Designing a minibinder against a PAS domain-containing protein

The surface that the binder covers is a patch of leucines and a proline, spread over strands and helices and bordered by arginines, aspartates and threonines. It belongs to a PAS domain-containing protein from Alphaproteobacteria.

The target sequence is: MMMNLRTPDLWVGMDAELRCEDPALFQLLDYWNDKRGGREMPARADIDPQELRRHLGNLILIDIEHEPTRLRYRLIGTRITGLMGRDSTGKYYDEIYEPELLASIYRSFEWIFANRRPLRTHGEAFYPDRNFYSYETLNLPLSSDGVVIDMVLGGLYFHPRTPPG

The starting minibinder, of 85 residues, is: GLEKALRKAFYDKQKAVIEAHGGEMTEAQLQNVLDEVREENPGEISEEDFEDLEEKLSLAHFDAFLDGEMDKYLPIAEEILAEFA

This is the structural model for those sequences.
């Protein structure tokens, strides 16, 4: 599914300072920090869905493949599939995004892989319902073995906006 | 509590979706199934009970999907539905 039918911005903004606007993203960040303790990041096994119940509709689980990098939607919350107007669960990002946006998304994930820390990304777009939204995603890396980042837990929140001009 | 026929409808519709999709069901498919059963059975489940059921099934589904163990979901969903008897 395409997110960006007529987006004014063909790349995602990257924010390493994690200046999240939605309070729910601060809650997710706190949770991630609690689960990792002194490690760089939690394992997938440290994540308990019961503890994330209030976020479920806004969560994304992304499977990470390396060499080459591929990103696949493992799970997409229903607030997000409702926003996008399609269910891209199980699809790779390279199957559904236009090249310019895809390259921007890859840059954000490459940053996460290199720095091994959460990253906030953000942007603005028209969505299939013809509304204009600002969106922000907090991407939280996970590693089953403490070495390879094999999954990202994302929280995606969005707010109606007035289009520019 | 929910009628046995209604609990069976919630179970059977999920099972049908899972069987039609190679043993898998997405979050969106689960939501659609639950909405359809509710719409087909007006007045048979309160808003409060539906929201509670929906949350419990969504959590069980998320848990199974997180671990790649979708074959565990239906038995757990059946147990959840039995709690609403």
């Amino acid at each position: 599914m395409m997110m960006n039918l007529r987006t004014p911005d063909l790349w995602v903004g990257m924010d390493a300072e994690l200046r999240c606007e939605d309070p729910a993203l601060f809650q997710l960040l706190d949770y991630w920090n609690d689960k990792r303790g002194g490690r760089e990041m939690p394992a997938r096994a440290d994540i308990d869905p019961q503890e994330l119940r209030r976020h479920l509709g806004n969560l994304i689980l992304i499977d990470i493949e390396h060499e080459p990098t591929r990103l696949r939607y493992r799970l997409i919350g229903t607030r997000i599939t409702g926003l996008m107007g399609r269910d891209s669960t199980g699809k790779y990002y390279d199957e559904i995004y236009e090249p310019e946006l895809l390259a921007s998304i890859y840059r954000s994930f490459e940053w996460i892989f290199a720095n091994r820390r959460p990253l906030r990304t953000h942007g603005e777009a028209f969505y299939p319902d013809r509304n204009f939204y600002s969106y922000e995603t907090l991407n939280l890396p996970l590693s089953s073995d403490g070495v390879v980042i094999d999954m990202v837990l994302g929280g995606l929140y969005f707010h109606p906006r007035t289009p520019p001009g | 509590g929910l009628e046995k026929a209604l609990r069976k409808a919630f179970y059977d519709k999920q099972k049908a979706v899972i069987e039609a999709h190679g043993g898998e069901m997405t979050e969106a498919q689960l939501q659609n199934v639950l909405d359809e059963v509710r719409e087909e059975n007006p007045g048979e489940i309160s808003e409060e009970d539906f929201e509670d059921l929906e949350e419990k099934l969504s959590l069980a589904h998320f848990d199974a999907f997180l671990d790649g163990e979708m074959d565990k979901y239906l038995p757990i969903a059946e147990e959840i539905l039995a709690e609403f008897a």

The binder meets this surface with its third helix, its second helix and the loop leading into the second. Each trial makes one substitution in the running best, which is initially the starting design. All structures and outcomes here come from computation, and none has been measured in the laboratory.

Problem 1. Binder Phe62 rests against target Pro49, Leu56, Leu59, Leu61 and Leu75. Make a call on F62H: keep, cut, or indifferent?

Solution. Cut; predicted binding worsens greatly. His62 still reaches target Pro49, Leu56 and Leu75 but loses the strand residues Leu59 and Leu61. The smaller, more polar ring probably fills this oily patch poorly, and a new salt bridge from binder Asp67 to target Arg44 does not make up for it.

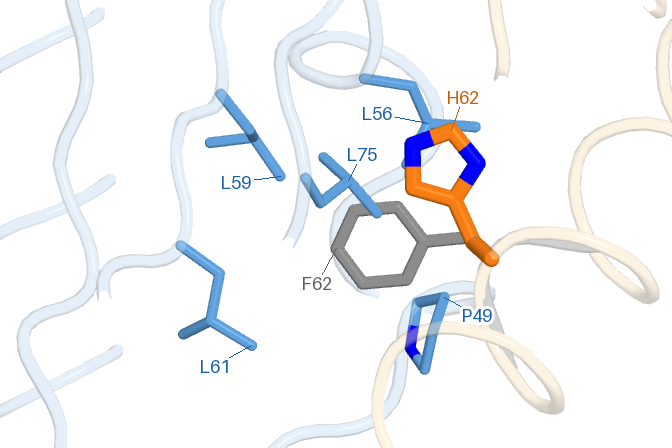
F62H, with the old side chain in gray, the new one in orange, and target Pro49, Leu56, Leu59, Leu61 and Leu75 in blue. Dashes in these pictures mark polar contacts in a single prediction; a bond that most other predictions lack is treated as absent in the text.

Problem 2. The binder's own Leu59 lies against target Pro49, Gln50, Arg53 and Leu56. Were the binder to carry L59R, how would it fare?

Solution. Likely far worse than the running best. The binder can no longer be placed reliably, so there are no new contacts to read. Plausibly, arginine spoils the nonpolar packing and brings a positive charge too near target Arg53.

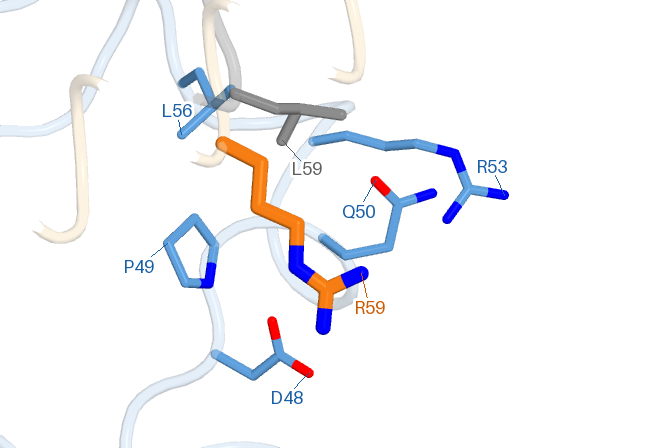
L59R beside target Pro49, Gln50, Arg53 and Leu56.

Problem 3. Binder Leu66 touches target Arg44, Pro49 and Leu61, and its backbone hydrogen-bonds to Arg44 and Arg74. Does L66Y strengthen or weaken the complex?

Solution. It is predicted to do neither, so leucine stays. Tyr66 adds contact with target Ile47 and a hydrogen bond to the Arg44 backbone, but loses the bond to Arg74. Binder Asp63 also ends up close to the like-charged target Asp48. The gains and losses may simply cancel.

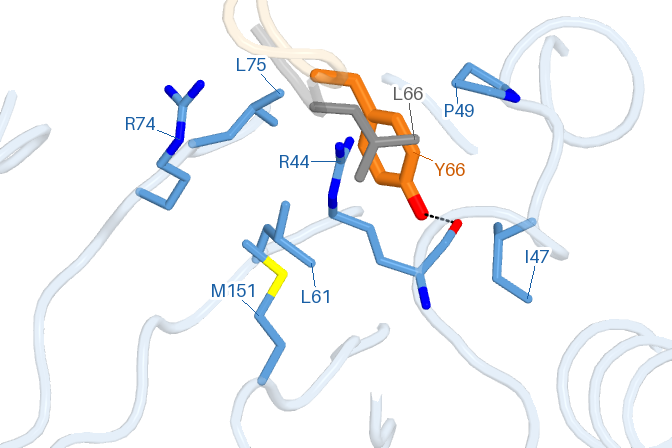
L66Y among target Arg44, Ile47, Pro49, Leu61 and Arg74.

Problem 4. Return to binder Phe62, seated on target Pro49 and the leucine patch. Does F62R help or hurt?

Solution. It hurts badly in the prediction, which yields no trustworthy arrangement of the complex. Burying a charge among leucines is costly, and together with the histidine result this suggests that the site needs a nonpolar side chain.

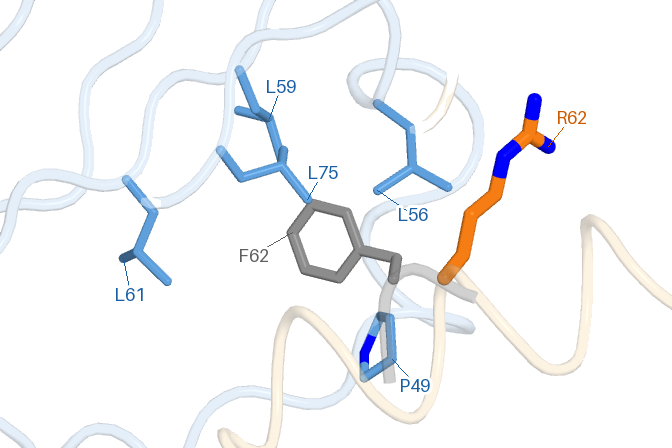
F62R with target Pro49, Leu56, Leu59, Leu61 and Leu75.

Problem 5. On the binder's second helix, Gln31 contacts target Thr78. Would Q31L be a gain or a loss for binding?

Solution. A large predicted loss, with the binder's position left uncertain. A polar side chain may suit this spot beside a threonine, but the modest original contact does not explain so large an effect.

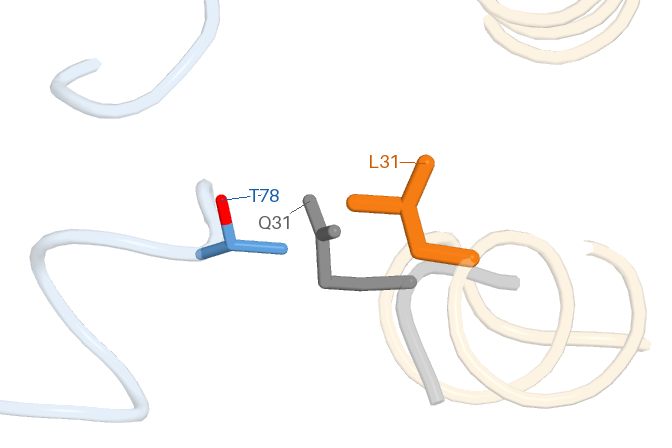
Q31L next to target Thr78.

Problem 6. Binder Gly68, in the loop after the third helix, only grazes target Arg74. What is your call on G68E: keep, cut, or indifferent?

Solution. Indifferent; computed binding is flat, and glycine stays. Glu68 leans on target Arg74 and forms a salt bridge with it. Such a pair often earns little at an interface's edge, where water competes, and the loop may also miss glycine's flexibility.

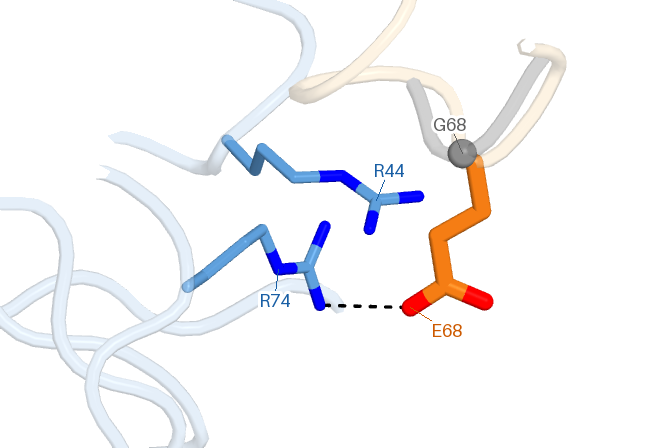
G68E with target Arg44 and Arg74.

Problem 7. Asp63, on the binder's third helix, sits against target Pro49. How would a binder carrying D63S fare against the running best?

Solution. Likely better, and D63S is carried forward. Ser63 hardly reaches target Pro49, so added contact is not the explanation. The benefit may come from removing a negative charge near target Asp48.

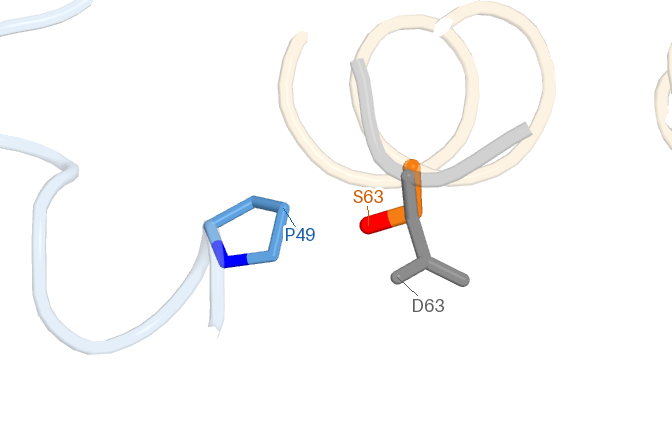
D63S beside target Pro49.

Problem 8. Binder Asp67 makes only glancing contact with target Arg44 and Arg74. Does D67Y strengthen or weaken the complex?

Solution. It strengthens the modelled complex greatly, making D63S/D67Y the running best. Tyr67 hydrogen-bonds to the backbone of target Ile47. Its neighbours adjust: binder Leu66 gains contact with Ile47 but loses its bond to target Arg74, while binder Phe65 rests on Arg74 and leaves target Thr89. The new bond may contribute, but so may shedding another negative charge in the vicinity of target Asp48.

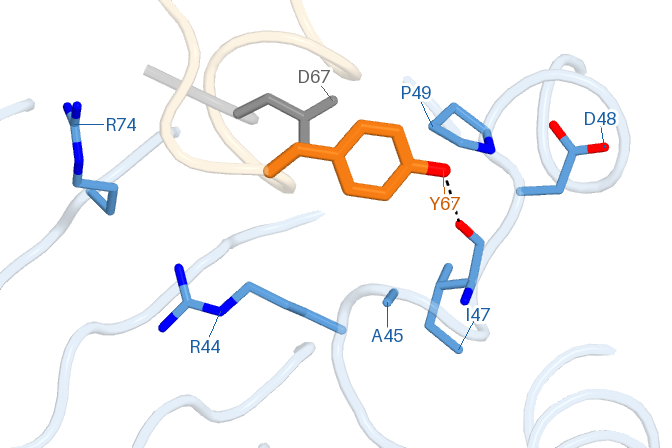
D67Y with target Arg44, Ala45, Ile47, Asp48, Pro49 and Arg74.

Problem 9. Binder Tyr67 now bonds to the backbone of target Ile47. Does Y67I help or hurt?

Solution. It is predicted to hurt a great deal. Ile67 finds no lasting contact with the target, and binder Gln31 parts from target Thr78. Isoleucine is wholly nonpolar and branches close to the backbone, which may suit neither this part of the helix nor its polar surroundings.

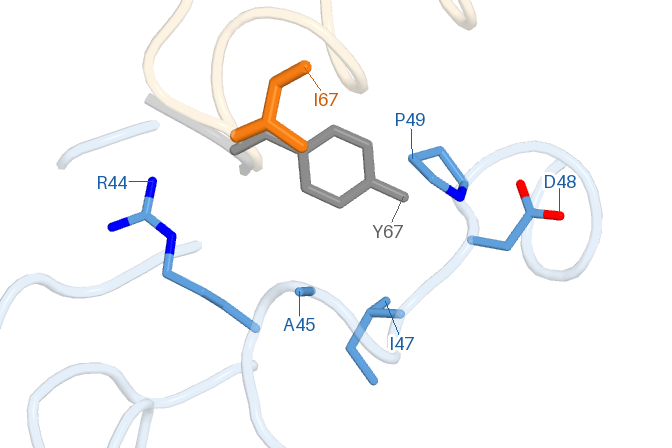
Y67I with target Arg44, Ala45, Ile47, Asp48 and Pro49.

Problem 10. Binder Leu66 now nestles among target Arg44, Ile47, Pro49 and Leu61, with its backbone bonded to Arg44. Would L66W be a gain or a loss?

Solution. A large loss in predicted binding. Trp66 keeps those neighbours and also reaches target Leu153, but the backbone bond goes. Binder Thr26, Gln31 and Leu59 lose their packing against target Asp87, Thr78 and Pro49, respectively. The bulky double ring probably levers other parts of the interface out of place.

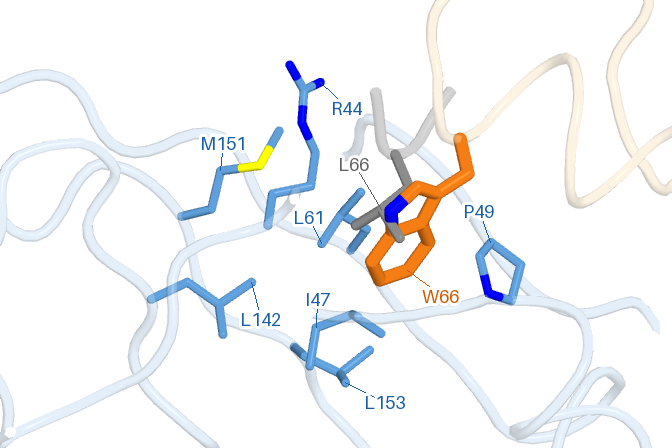
L66W among target Arg44, Ile47, Pro49, Leu61 and Leu153.

Problem 11. Binder Phe65 lies against target Arg74 and Leu75. Give a call on F65V: keep, cut, or indifferent?

Solution. Keep; predicted binding improves, and the running best becomes D63S/F65V/D67Y. Val65 touches the same target residues and regains a backbone hydrogen bond to Arg74, although binder Leu66 loses its packing against target Arg44. A smaller side chain may let the helix settle closer to the target strand.

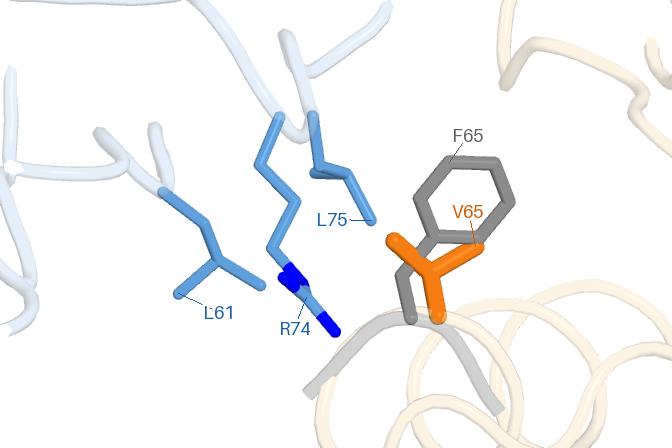
F65V beside target Leu61, Arg74 and Leu75.

Problem 12. Binder Leu66 retains contact with target Ile47, Pro49 and Leu61, along with its backbone bond to Arg44. Were the binder to carry L66Q, how would it fare?

Solution. Likely worse than the running best. Gln66 hydrogen-bonds to the backbones of target Arg44 and Ile47, but packs against Leu61 alone. The polar bonds apparently fail to repay the lost nonpolar contact, which both leucine and tyrosine supply.

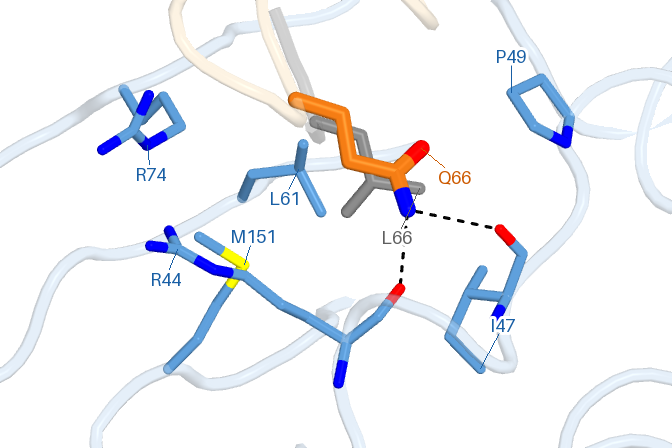
L66Q among target Arg44, Ile47, Pro49 and Leu61.

Problem 13. Lys4, on the binder's first helix, has no consistent contact with the target. Does K4E strengthen or weaken the complex?

Solution. Neither, as computed, so lysine stays. Glu4 makes no lasting contact either, and the charge reversal is probably too remote to matter.

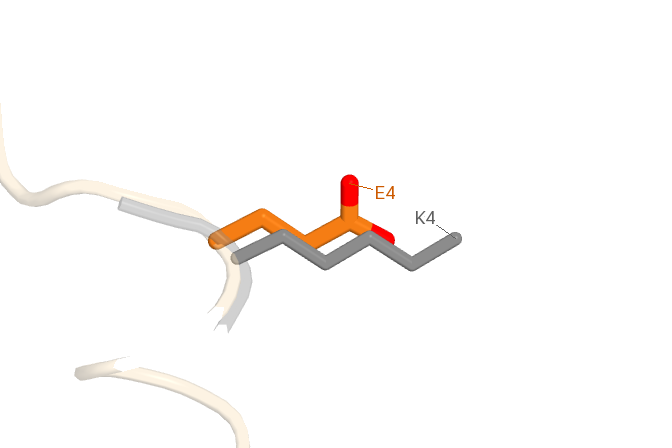
K4E, with no target residue near enough to be drawn.

Problem 14. Consider binder Tyr67 again, with its hydrogen bond to the backbone of target Ile47. Does Y67N help or hurt?

Solution. Neither; expected binding is about the same, and tyrosine stays. Asn67 merely brushes target Arg74, while binder Leu66 recovers its backbone bond to that arginine. The bond to target Ile47 thus seems replaceable. Tyrosine and asparagine both offer an uncharged polar group, which may be what sets them apart from aspartate and isoleucine.

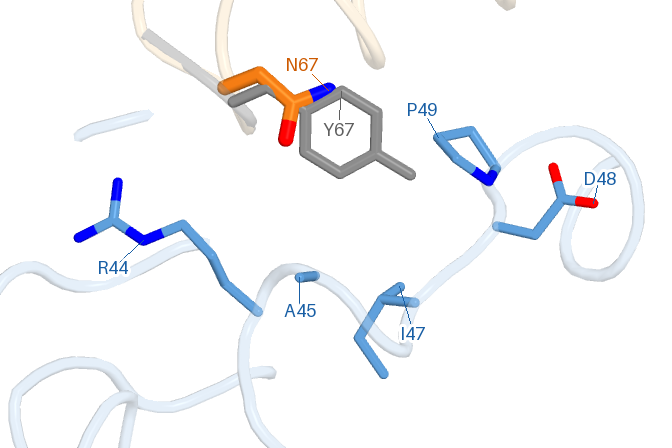
Y67N with target Arg44, Ala45, Ile47, Asp48 and Pro49.

Problem 15. Glu27, on the binder's second helix, touches target Leu75. Would E27F be a gain or a loss for binding?

Solution. Neither one, by prediction, so glutamate stays. Phe27 lies against target Leu56, Gly77 and Thr78 instead of Leu75, seemingly exchanging its old contact for others of similar worth.

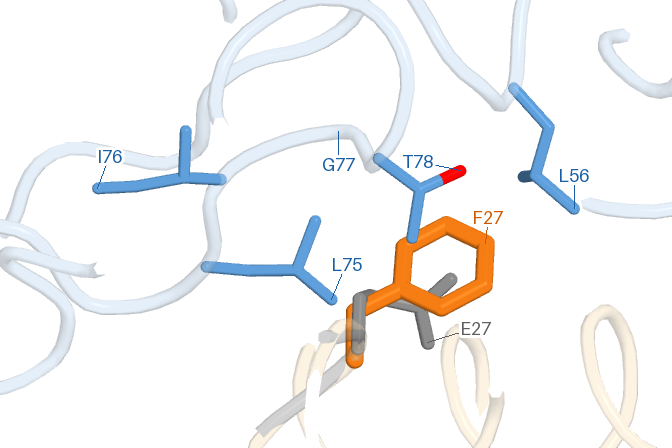
E27F near target Leu56, Leu75, Gly77 and Thr78.

The best design overall carries D63S/F65V/D67Y. It ranks far above the start in predicted binding, and its interface is modelled with confidence.

Its sequence is: GLEKALRKAFYDKQKAVIEAHGGEMTEAQLQNVLDEVREENPGEISEEDFEDLEEKLSLAHFSAVLYGEMDKYLPIAEEILAEFA

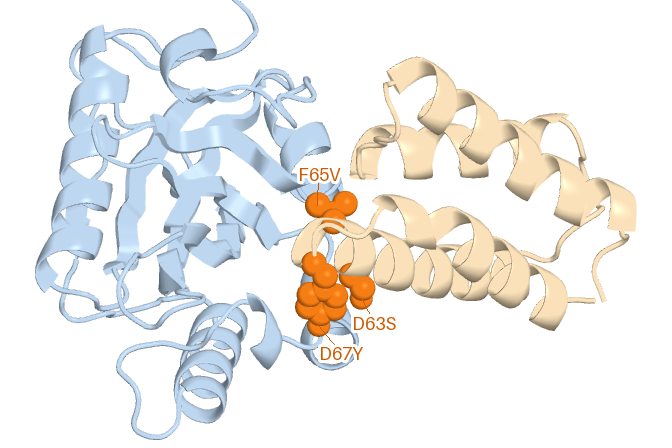
The whole final complex, with the target in pale blue, the binder in pale orange and the D63S/F65V/D67Y side chains as orange spheres.

Against this target, the predictions favor a nonpolar core on the binder's third helix, where Leu59, Phe62 and Leu66 cover target Pro49 and the leucine patch. Binder position 59 does far better with leucine than arginine, and position 62 with phenylalanine than histidine or arginine. Position 66 needs nonpolar contact without excess bulk: leucine or tyrosine serves, glutamine is worse, and tryptophan is far worse.

Around that core, the predictions favor a compact valine at binder position 65, against target Arg74 and Leu75, a small neutral serine at 63, and an uncharged side chain with a polar group, tyrosine or asparagine, at 67. Aspartate at 63 or 67 and isoleucine at 67 are best avoided. Binder position 31 prefers glutamine to leucine, though the contacts do not show why. Binder Thr26 and Ala28 meet target Asp87, but their preferences are untested. An extra salt bridge or aromatic contact at the margin brings no predicted benefit here, so judge each new contact by what happens to the rest of the interface.